Editing a minibinder against a Rhizobium NUDIX domain-containing protein

The target was a NUDIX domain-containing protein from Rhizobium.

Target sequence: MTPISVKAIGLVWHQGRLLAAEVPDGQGRVAGVRPLGGSIEFGELSEVALKREFMEELGVEIEIVGGPQVFENLYTFGGVPGHEVIFVFEVKFPLEQSMTGDHIVFHESDGTRNVARWYHPDELDRDGYPELYPKGLKSALAKLKLADPN

Starting minibinder sequence: SAMRAKAAKTLAMIRELLNAFEASGKVSEEDMQELYKMLKEAEKHLKNSDDVAKTMAMIYKLLKQIGRVRFKSKLSQELLKMYQAVKAVAN

Modelled complex:
Amino acid sequence: MTPISVKAIGLVWHQGRLLAAEVPDGQGRVAGVRPLGGSIEFGELSEVALKREFMEELGVEIEIVGGPQVFENLYTFGGVPGHEVIFVFEVKFPLEQSMTGDHIVFHESDGTRNVARWYHPDELDRDGYPELYPKGLKSALAKLKLADPN
Amino acid sequence: SAMRAKAAKTLAMIRELLNAFEASGKVSEEDMQELYKMLKEAEKHLKNSDDVAKTMAMIYKLLKQIGRVRFKSKLSQELLKMYQAVKAVAN
Repeated sequence: MTPISVKAIGLVWHQGRLLAAEVPDGQGRVAGVRPLGGSIEFGELSEVALKREFMEELGVEIEIVGGPQVFENLYTFGGVPGHEVIFVFEVKFPLEQSMTGDHIVFHESDGTRNVARWYHPDELDRDGYPELYPKGLKSALAKLKLADPN
Repeated sequence: SAMRAKAAKTLAMIRELLNAFEASGKVSEEDMQELYKMLKEAEKHLKNSDDVAKTMAMIYKLLKQIGRVRFKSKLSQELLKMYQAVKAVAN
């Protein structure tokens, strides 16, 4: 029996673009993009998990400024079905820790290289553009207030 | 090789960072022992093996654990900046 996983992700905006990392489809292709975050560990509240994940991955002390909004994500990775419950937060980078380059490189514990990029909402969930995960997130973006709008 | 030089430089910076973590007095003895053990394992692997890619994977695992410890122990902004500098070199 495959367990249901619980995750936290953070929405980071810069100049109207959302930070998101590539998500592989398990067959050597990119399935889409998703905001950064990770699994909530036993005994860990979702906000703590999100702050820990940004520290571990980027070395950034985030400020949580909105959320959570909860999503369910049913997916297939490498032919194996998955089921996630995802807590979505609006977050800000501290001014002095802002990462405003064209992309951000980070590595998983197993050495896997990941790249996060800044995506305009018009570059998501459309023909010729990557899908934004979890499904339904793009529609919710208009309801979520930006912490760094301009 | 460039990757071997990167691994060696990163490990040297990590050692300096862990010494600063220990000197802070804010990191538990258990966490410091684990971090130093991971560092020594990566240093030994770099010295004794041609598989530098595996050494880099050990370094990335160590850097994630350092970030976890920095978060848990609420270490200073100076130590955060040192950690960020090491991550930049490793990437």

Every structure and binding outcome described here was computed, and none was measured in an experiment.

The first round tested p.Asn91Tyr at the binder's C-terminus. Asn91 sat in a loop and hydrogen-bonded to two strand residues of the target, Val105 (through its backbone) and His107. The predicted call on p.Asn91Tyr: far worse. The variant could not be placed on the target with confidence, so Tyr91 had no reliable contacts to examine. A small amide pairs well with exposed backbone, and a bulky ring probably could not reproduce that geometry. The starting design remained the parent sequence.

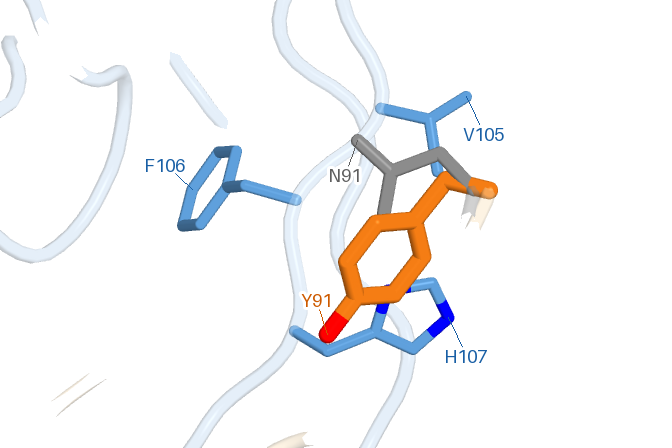
The p.Asn91Tyr variant laid onto the parent's pose near target Val105, Phe106 and His107, with the old side chain in gray, the new one in orange and target residues in blue. Only one of the repeated predictions is pictured each time, with dashes for its possible hydrogen bonds; some don't hold up in repeat predictions, and the text doesn't count them.

Round 2 made the edit p.Tyr83Val in binder helix 4, where Tyr83 lay against target Met55, in a helix, and Gly59, in the loop just beyond it. As far as binding the target went, p.Tyr83Val was predicted to be severely detrimental. No dependable model of the complex emerged. Valine is short and β-branched, so it may have failed to reach the surface that the ring had covered, while also suiting a helix less well. The edit was dropped.

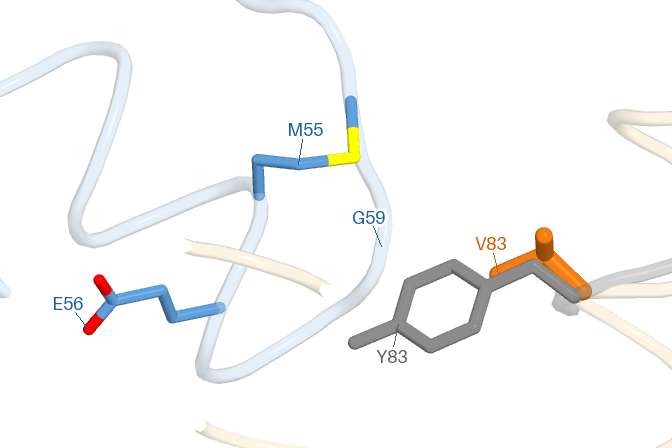
The p.Tyr83Val variant laid onto the parent's pose, with target Met55, Glu56 and Gly59.

Round 3 introduced p.Gln77Tyr, also in helix 4. The binder's Gln77 had formed a hydrogen bond with Glu61 in a target loop. Predicted affinity for the p.Gln77Tyr variant went down sharply. Its position on the target was uncertain. Tyrosine can also donate a hydrogen bond, but its rigid ring may have held the hydroxyl away from the carboxylate that the flexible glutamine had reached. Gln77 stayed.

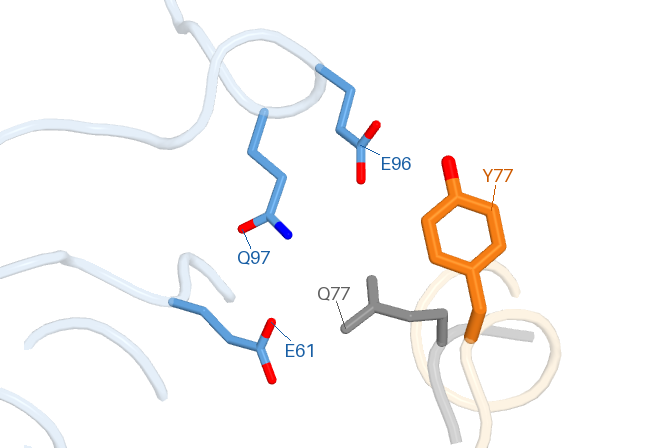
The p.Gln77Tyr variant superposed on the parent's pose, with target Glu61, Glu96 and Gln97.

Round 4 tested p.Ala5Lys in binder helix 1, where Ala5 had no consistent contact with the target. The p.Ala5Lys variant's modelled engagement with the target intensified. Lys5 had no consistent partner on the target either, so the contacts did not explain the gain. An effect on the binder's own fold or a long-range attraction to the acidic site was conceivable, but neither was demonstrated. Lys5 was carried into the parent sequence.

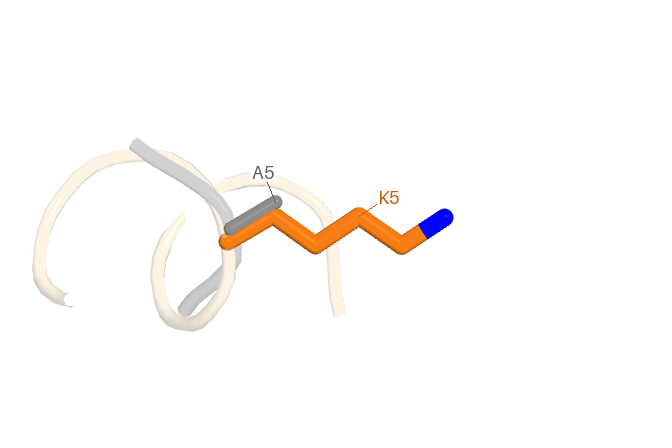
Close-up of p.Ala5Lys, with no target residue near enough to be drawn.

Round 5 made the edit p.Tyr83Phe, removing the hydroxyl from the helix 4 ring that rested on target Met55 and Gly59. Looking at p.Tyr83Phe, the computed binding verdict was favorable. Phe83 covered the same target residues, although binder Lys87 lost a hydrogen bond to the backbone of target Glu56. Read alongside the valine result, this suggested that the ring was the useful part of tyrosine, and that a polar hydroxyl with no evident partner was a liability beside methionine. Phe83 joined Lys5 in the parent sequence.

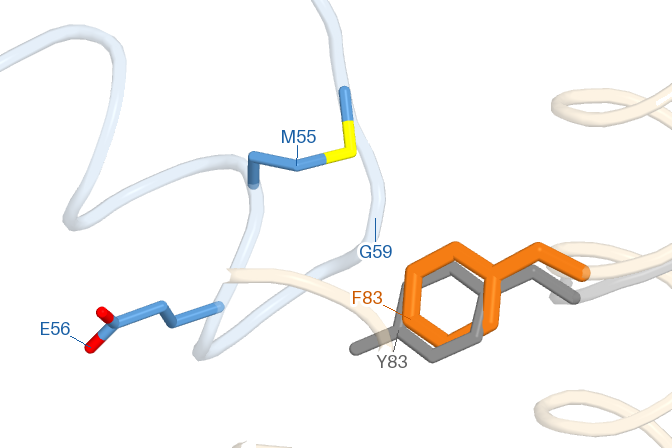
Close-up of p.Tyr83Phe with target Met55, Glu56 and Gly59.

Round 6 turned to binder helix 3 with p.Arg68Ile. Arg68 formed salt bridges with target Glu41 and Glu56 and lay along Glu56 and Arg52, which put it close to a like charge. With p.Arg68Ile introduced into the binder, binding to the target was expected to weaken greatly. The prediction gave no trustworthy bound arrangement. Isoleucine cannot form salt bridges, and that loss probably outweighed any relief from repulsion by target Arg52. The parent sequence kept Arg68.

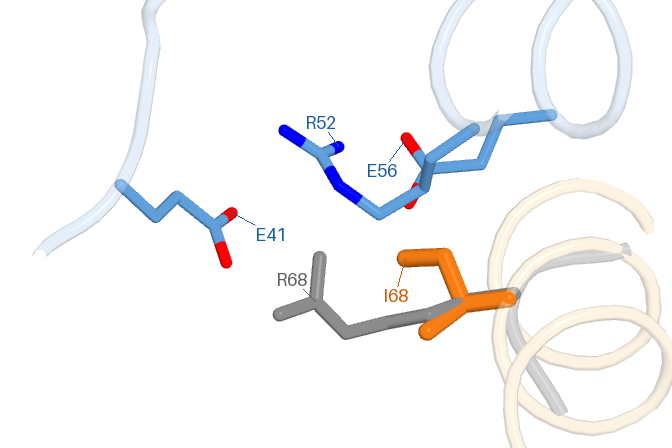
The p.Arg68Ile variant laid onto the parent's pose, with target Glu41, Arg52 and Glu56.

Round 7 tried p.Phe83Trp in helix 4, where the binder's phenyl ring sat over target Met55 and Gly59. The predicted call on p.Phe83Trp: far worse. How this variant would sit on the target was unresolved. With both the smaller valine and the larger tryptophan faring badly, the site appeared to select for shape as well as hydrophobicity, accepting a single six-membered ring best. Phe83 was retained.

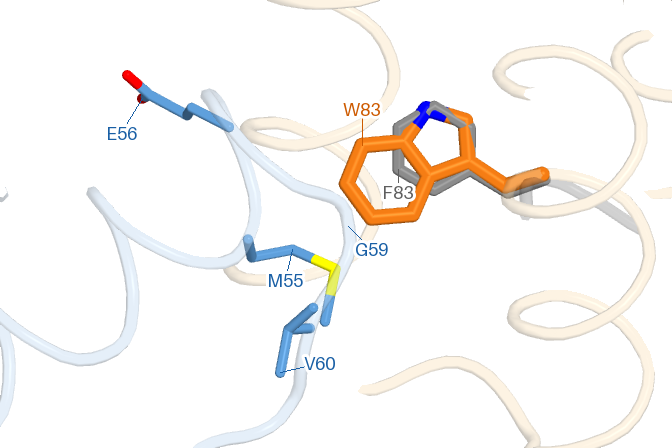
The p.Phe83Trp variant superposed on the parent's pose, with target Met55, Glu56, Gly59 and Val60.

Round 8 tested p.Lys87His, one turn further along helix 4. Binder Lys87 hydrogen-bonded to the backbone of Glu57, near the end of the target helix, and leaned on target Leu58 and Gly59. As far as binding the target went, p.Lys87His was detrimental in the prediction. His87 kept those contacts and added a hydrogen bond to the Gly59 backbone. Elsewhere, binder Tyr60 gained a hydrogen bond to target His107, binder Gln84 gained one to the backbone of target Gln97, and binder Asn91 settled against target Val105.

There were also losses: binder Arg70 parted from target Met55 and Glu61, and binder Phe71 from target Val48. The binder may have shifted, trading nonpolar contact and a salt bridge for less valuable hydrogen bonds. Lysine's charge may also have better suited the partially negative end of a helix. The edit was not kept.

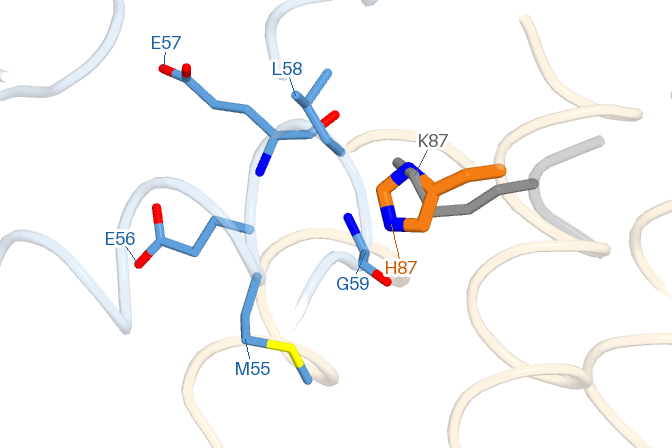
Close-up of p.Lys87His with target Met55, Glu56, Glu57, Leu58 and Gly59.

Round 9 introduced p.Tyr60Ser in binder helix 3. Tyr60 rested against His107 and Gly111, both strand residues of the target. Predicted affinity for the p.Tyr60Ser variant fell steeply. No convincing docked structure was obtained. Serine offers little of an aromatic ring's surface, which plausibly left this edge of the interface poorly supported. The parent sequence was unchanged.

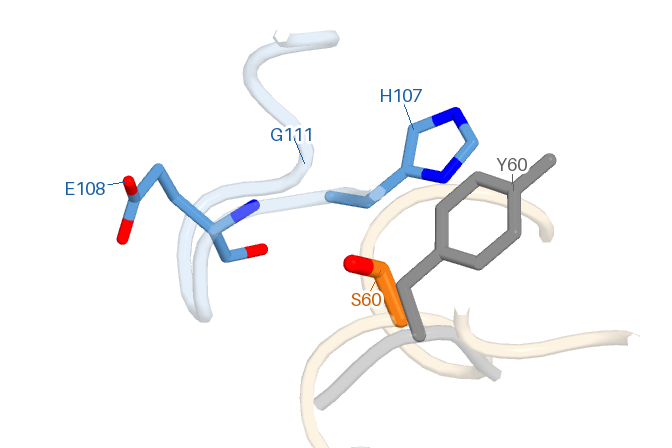
The p.Tyr60Ser variant laid onto the parent's pose, with target His107, Glu108 and Gly111.

Round 10 made the edit p.Arg70Tyr in helix 3, where binder Arg70 touched target Met55 and formed a salt bridge with target Glu61. The p.Arg70Tyr variant's engagement with the target was predicted to intensify. Tyr70 stayed against Met55, and the salt bridge was gone. Binder Phe71, Leu80 and Phe83 already surrounded that methionine, and another ring may have enclosed it well enough to repay the lost charge pair, since sulfur interacts favorably with aromatic rings. The parent sequence now carried Lys5, Tyr70 and Phe83.

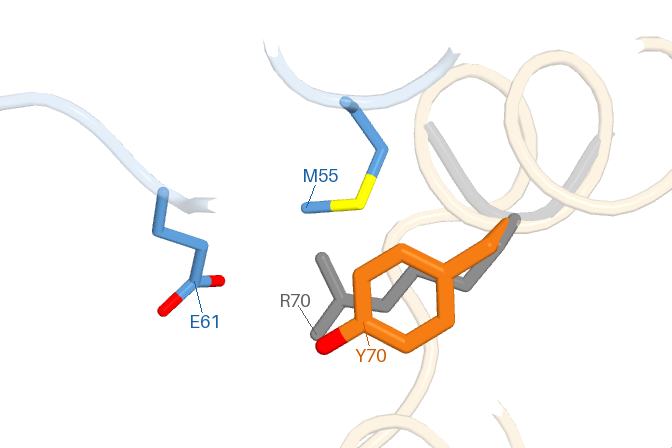
Close-up of p.Arg70Tyr with target Met55 and Glu61.

Round 11 tested p.Arg68Glu, reversing the charge of the helix 3 residue that bridged target Glu41 and Glu56 beside target Arg52. Looking at p.Arg68Glu, the modelled binding verdict was strongly unfavorable. The variant had no well-defined placement on the target. Glutamate could in principle have paired with Arg52, but repulsion from the neighboring carboxylates probably dominated. As with isoleucine, the edit was discarded.

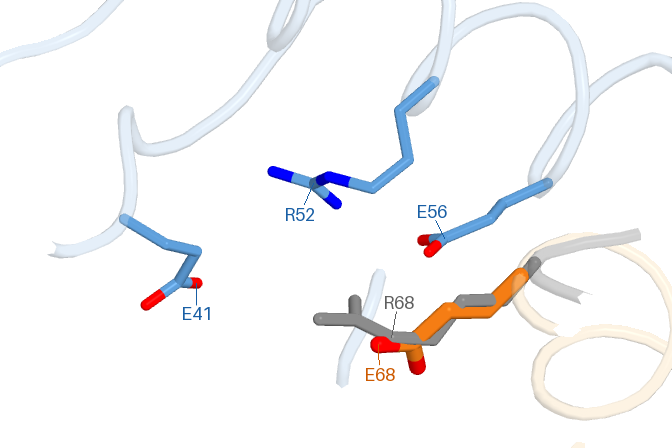
Close-up of p.Arg68Glu with target Glu41, Arg52 and Glu56.

Round 12 tried p.Lys64Leu, one turn earlier in helix 3. Binder Lys64 ran alongside target Glu56 and Ser109 and made a salt bridge with target Glu108. With p.Lys64Leu in the binder, binding to the target was expected to weaken drastically. The modelled complex was too uncertain to assign contacts to Leu64. Leucine could mimic part of lysine's hydrocarbon stem but not its charged tip, which this acidic patch seemed to need. Lys64 stayed.

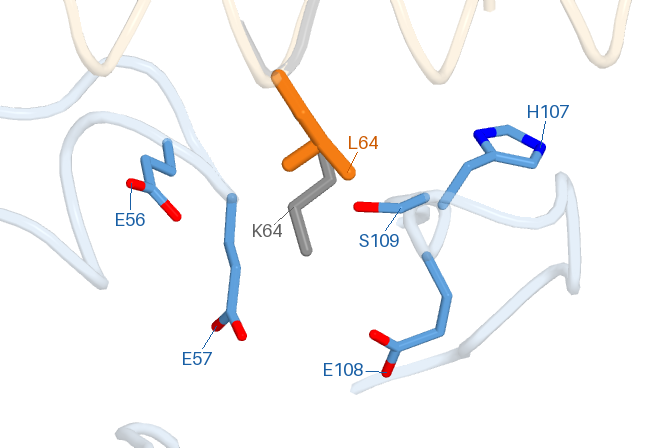
The p.Lys64Leu variant superposed on the parent's pose, with target Glu56, Glu57, His107, Glu108 and Ser109.

Round 13 introduced p.Leu80Met in helix 4, where binder Leu80 nestled against target Met55 and Glu61. The predicted call on p.Leu80Met: far worse. Met80 touched the same residues, so the contacts did not account for the drop. One possibility was that branched leucine filled the space more snugly than the longer, more flexible methionine. The parent sequence kept Leu80.

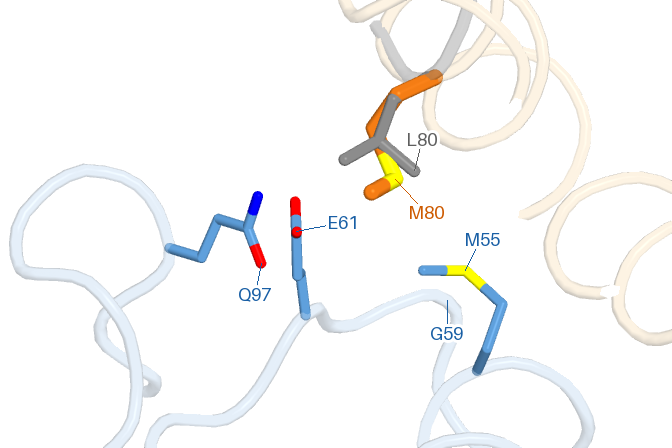
Close-up of p.Leu80Met with target Met55, Gly59, Glu61 and Gln97.

Round 14 repeated p.Tyr60Ser, now on the parent sequence containing Tyr70, in which binder Tyr60 lay against target His107 alone. As far as predicted binding went, p.Tyr60Ser was detrimental, though less severely than in round 9. This time the variant had a defined position, with Ser60 touching His107 and hydrogen-bonding to it. Tyr70 may have steadied the complex enough to soften the loss, but the new hydrogen bond apparently did not replace the ring's broad contact. Tyr60 was retained.

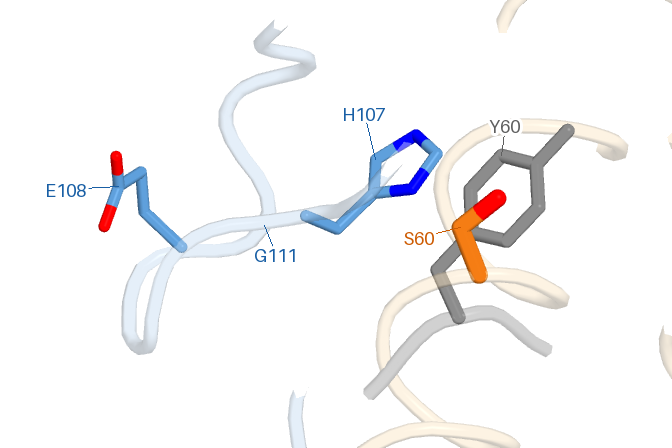
Close-up of p.Tyr60Ser with target His107, Glu108 and Gly111.

Round 15 tested p.Arg68Gln, putting a neutral amide where the helix 3 arginine paired with target Glu41 and Glu56 and lay beside target Arg52. Predicted affinity for the p.Arg68Gln variant went down by a wide margin. Gln68 still touched Glu56, but the salt bridges and the Arg52 contact had disappeared. Nonpolar, acidic and neutral polar replacements had all fared badly, which pointed to a need for a long, positively charged side chain. The edit was dropped.

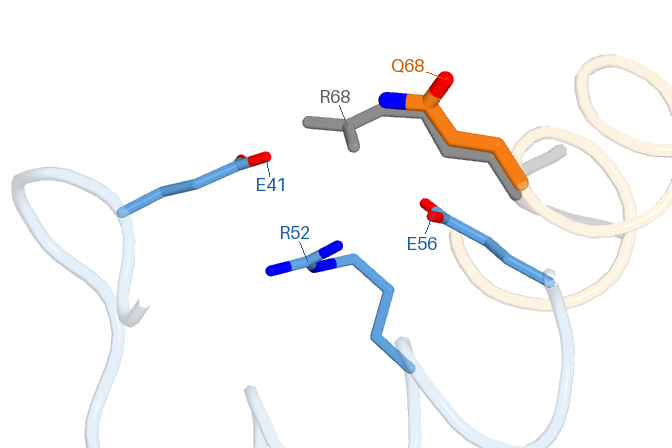
Close-up of p.Arg68Gln with target Glu41, Arg52 and Glu56.

The best design overall was the parent sequence established in round 10, combining p.Ala5Lys, p.Arg70Tyr and p.Tyr83Phe. It was predicted to bind far better than the starting design, and its interface was modelled with confidence.

Final minibinder sequence: SAMRKKAAKTLAMIRELLNAFEASGKVSEEDMQELYKMLKEAEKHLKNSDDVAKTMAMIYKLLKQIGRVYFKSKLSQELLKMFQAVKAVAN

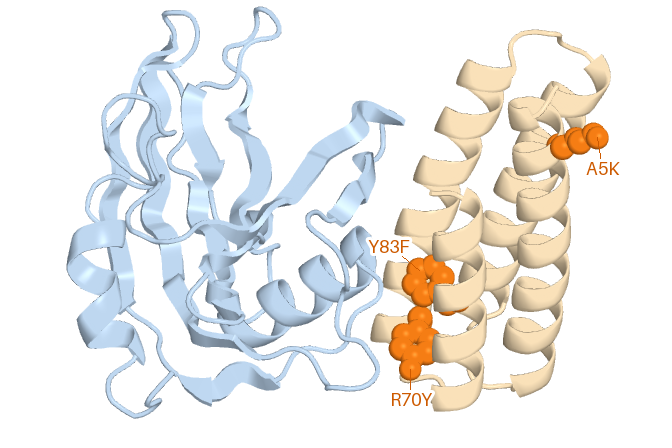
The whole final complex, with the target in pale blue, the binder in pale orange and the side chains that differ from the start as orange spheres.

Taken together, the predictions favored a binder whose helices 3 and 4 enclosed target Met55 in a closely fitted cluster of Tyr70, Phe71, Leu80 and Phe83. Tyrosine was preferred to arginine at position 70, leucine to methionine at 80, and phenylalanine to tyrosine, valine or tryptophan at 83. Phe71, which also reached target Val48, Lys51 and Arg52, was never edited. Beside this cluster, the predictions favored long, positive side chains, with binder Arg68 facing target Glu41 and Glu56 and binder Lys64 facing target Glu108.

Around the rim, they favored binder Tyr60 against target His107, along with the hydrogen bonds from binder Gln77, Lys87 and Asn91 to the target's Glu61, Glu57 backbone and Val105 backbone, respectively. Binder Lys5 helped for reasons the interface did not reveal. The changes to avoid, by these predictions, were removing the positive charge at 64 or 68, shrinking position 60, departing from a single ring at 83, placing tyrosine at 77 or 91, and accepting extra hydrogen bonds at the cost of close nonpolar contact, as with histidine at 87.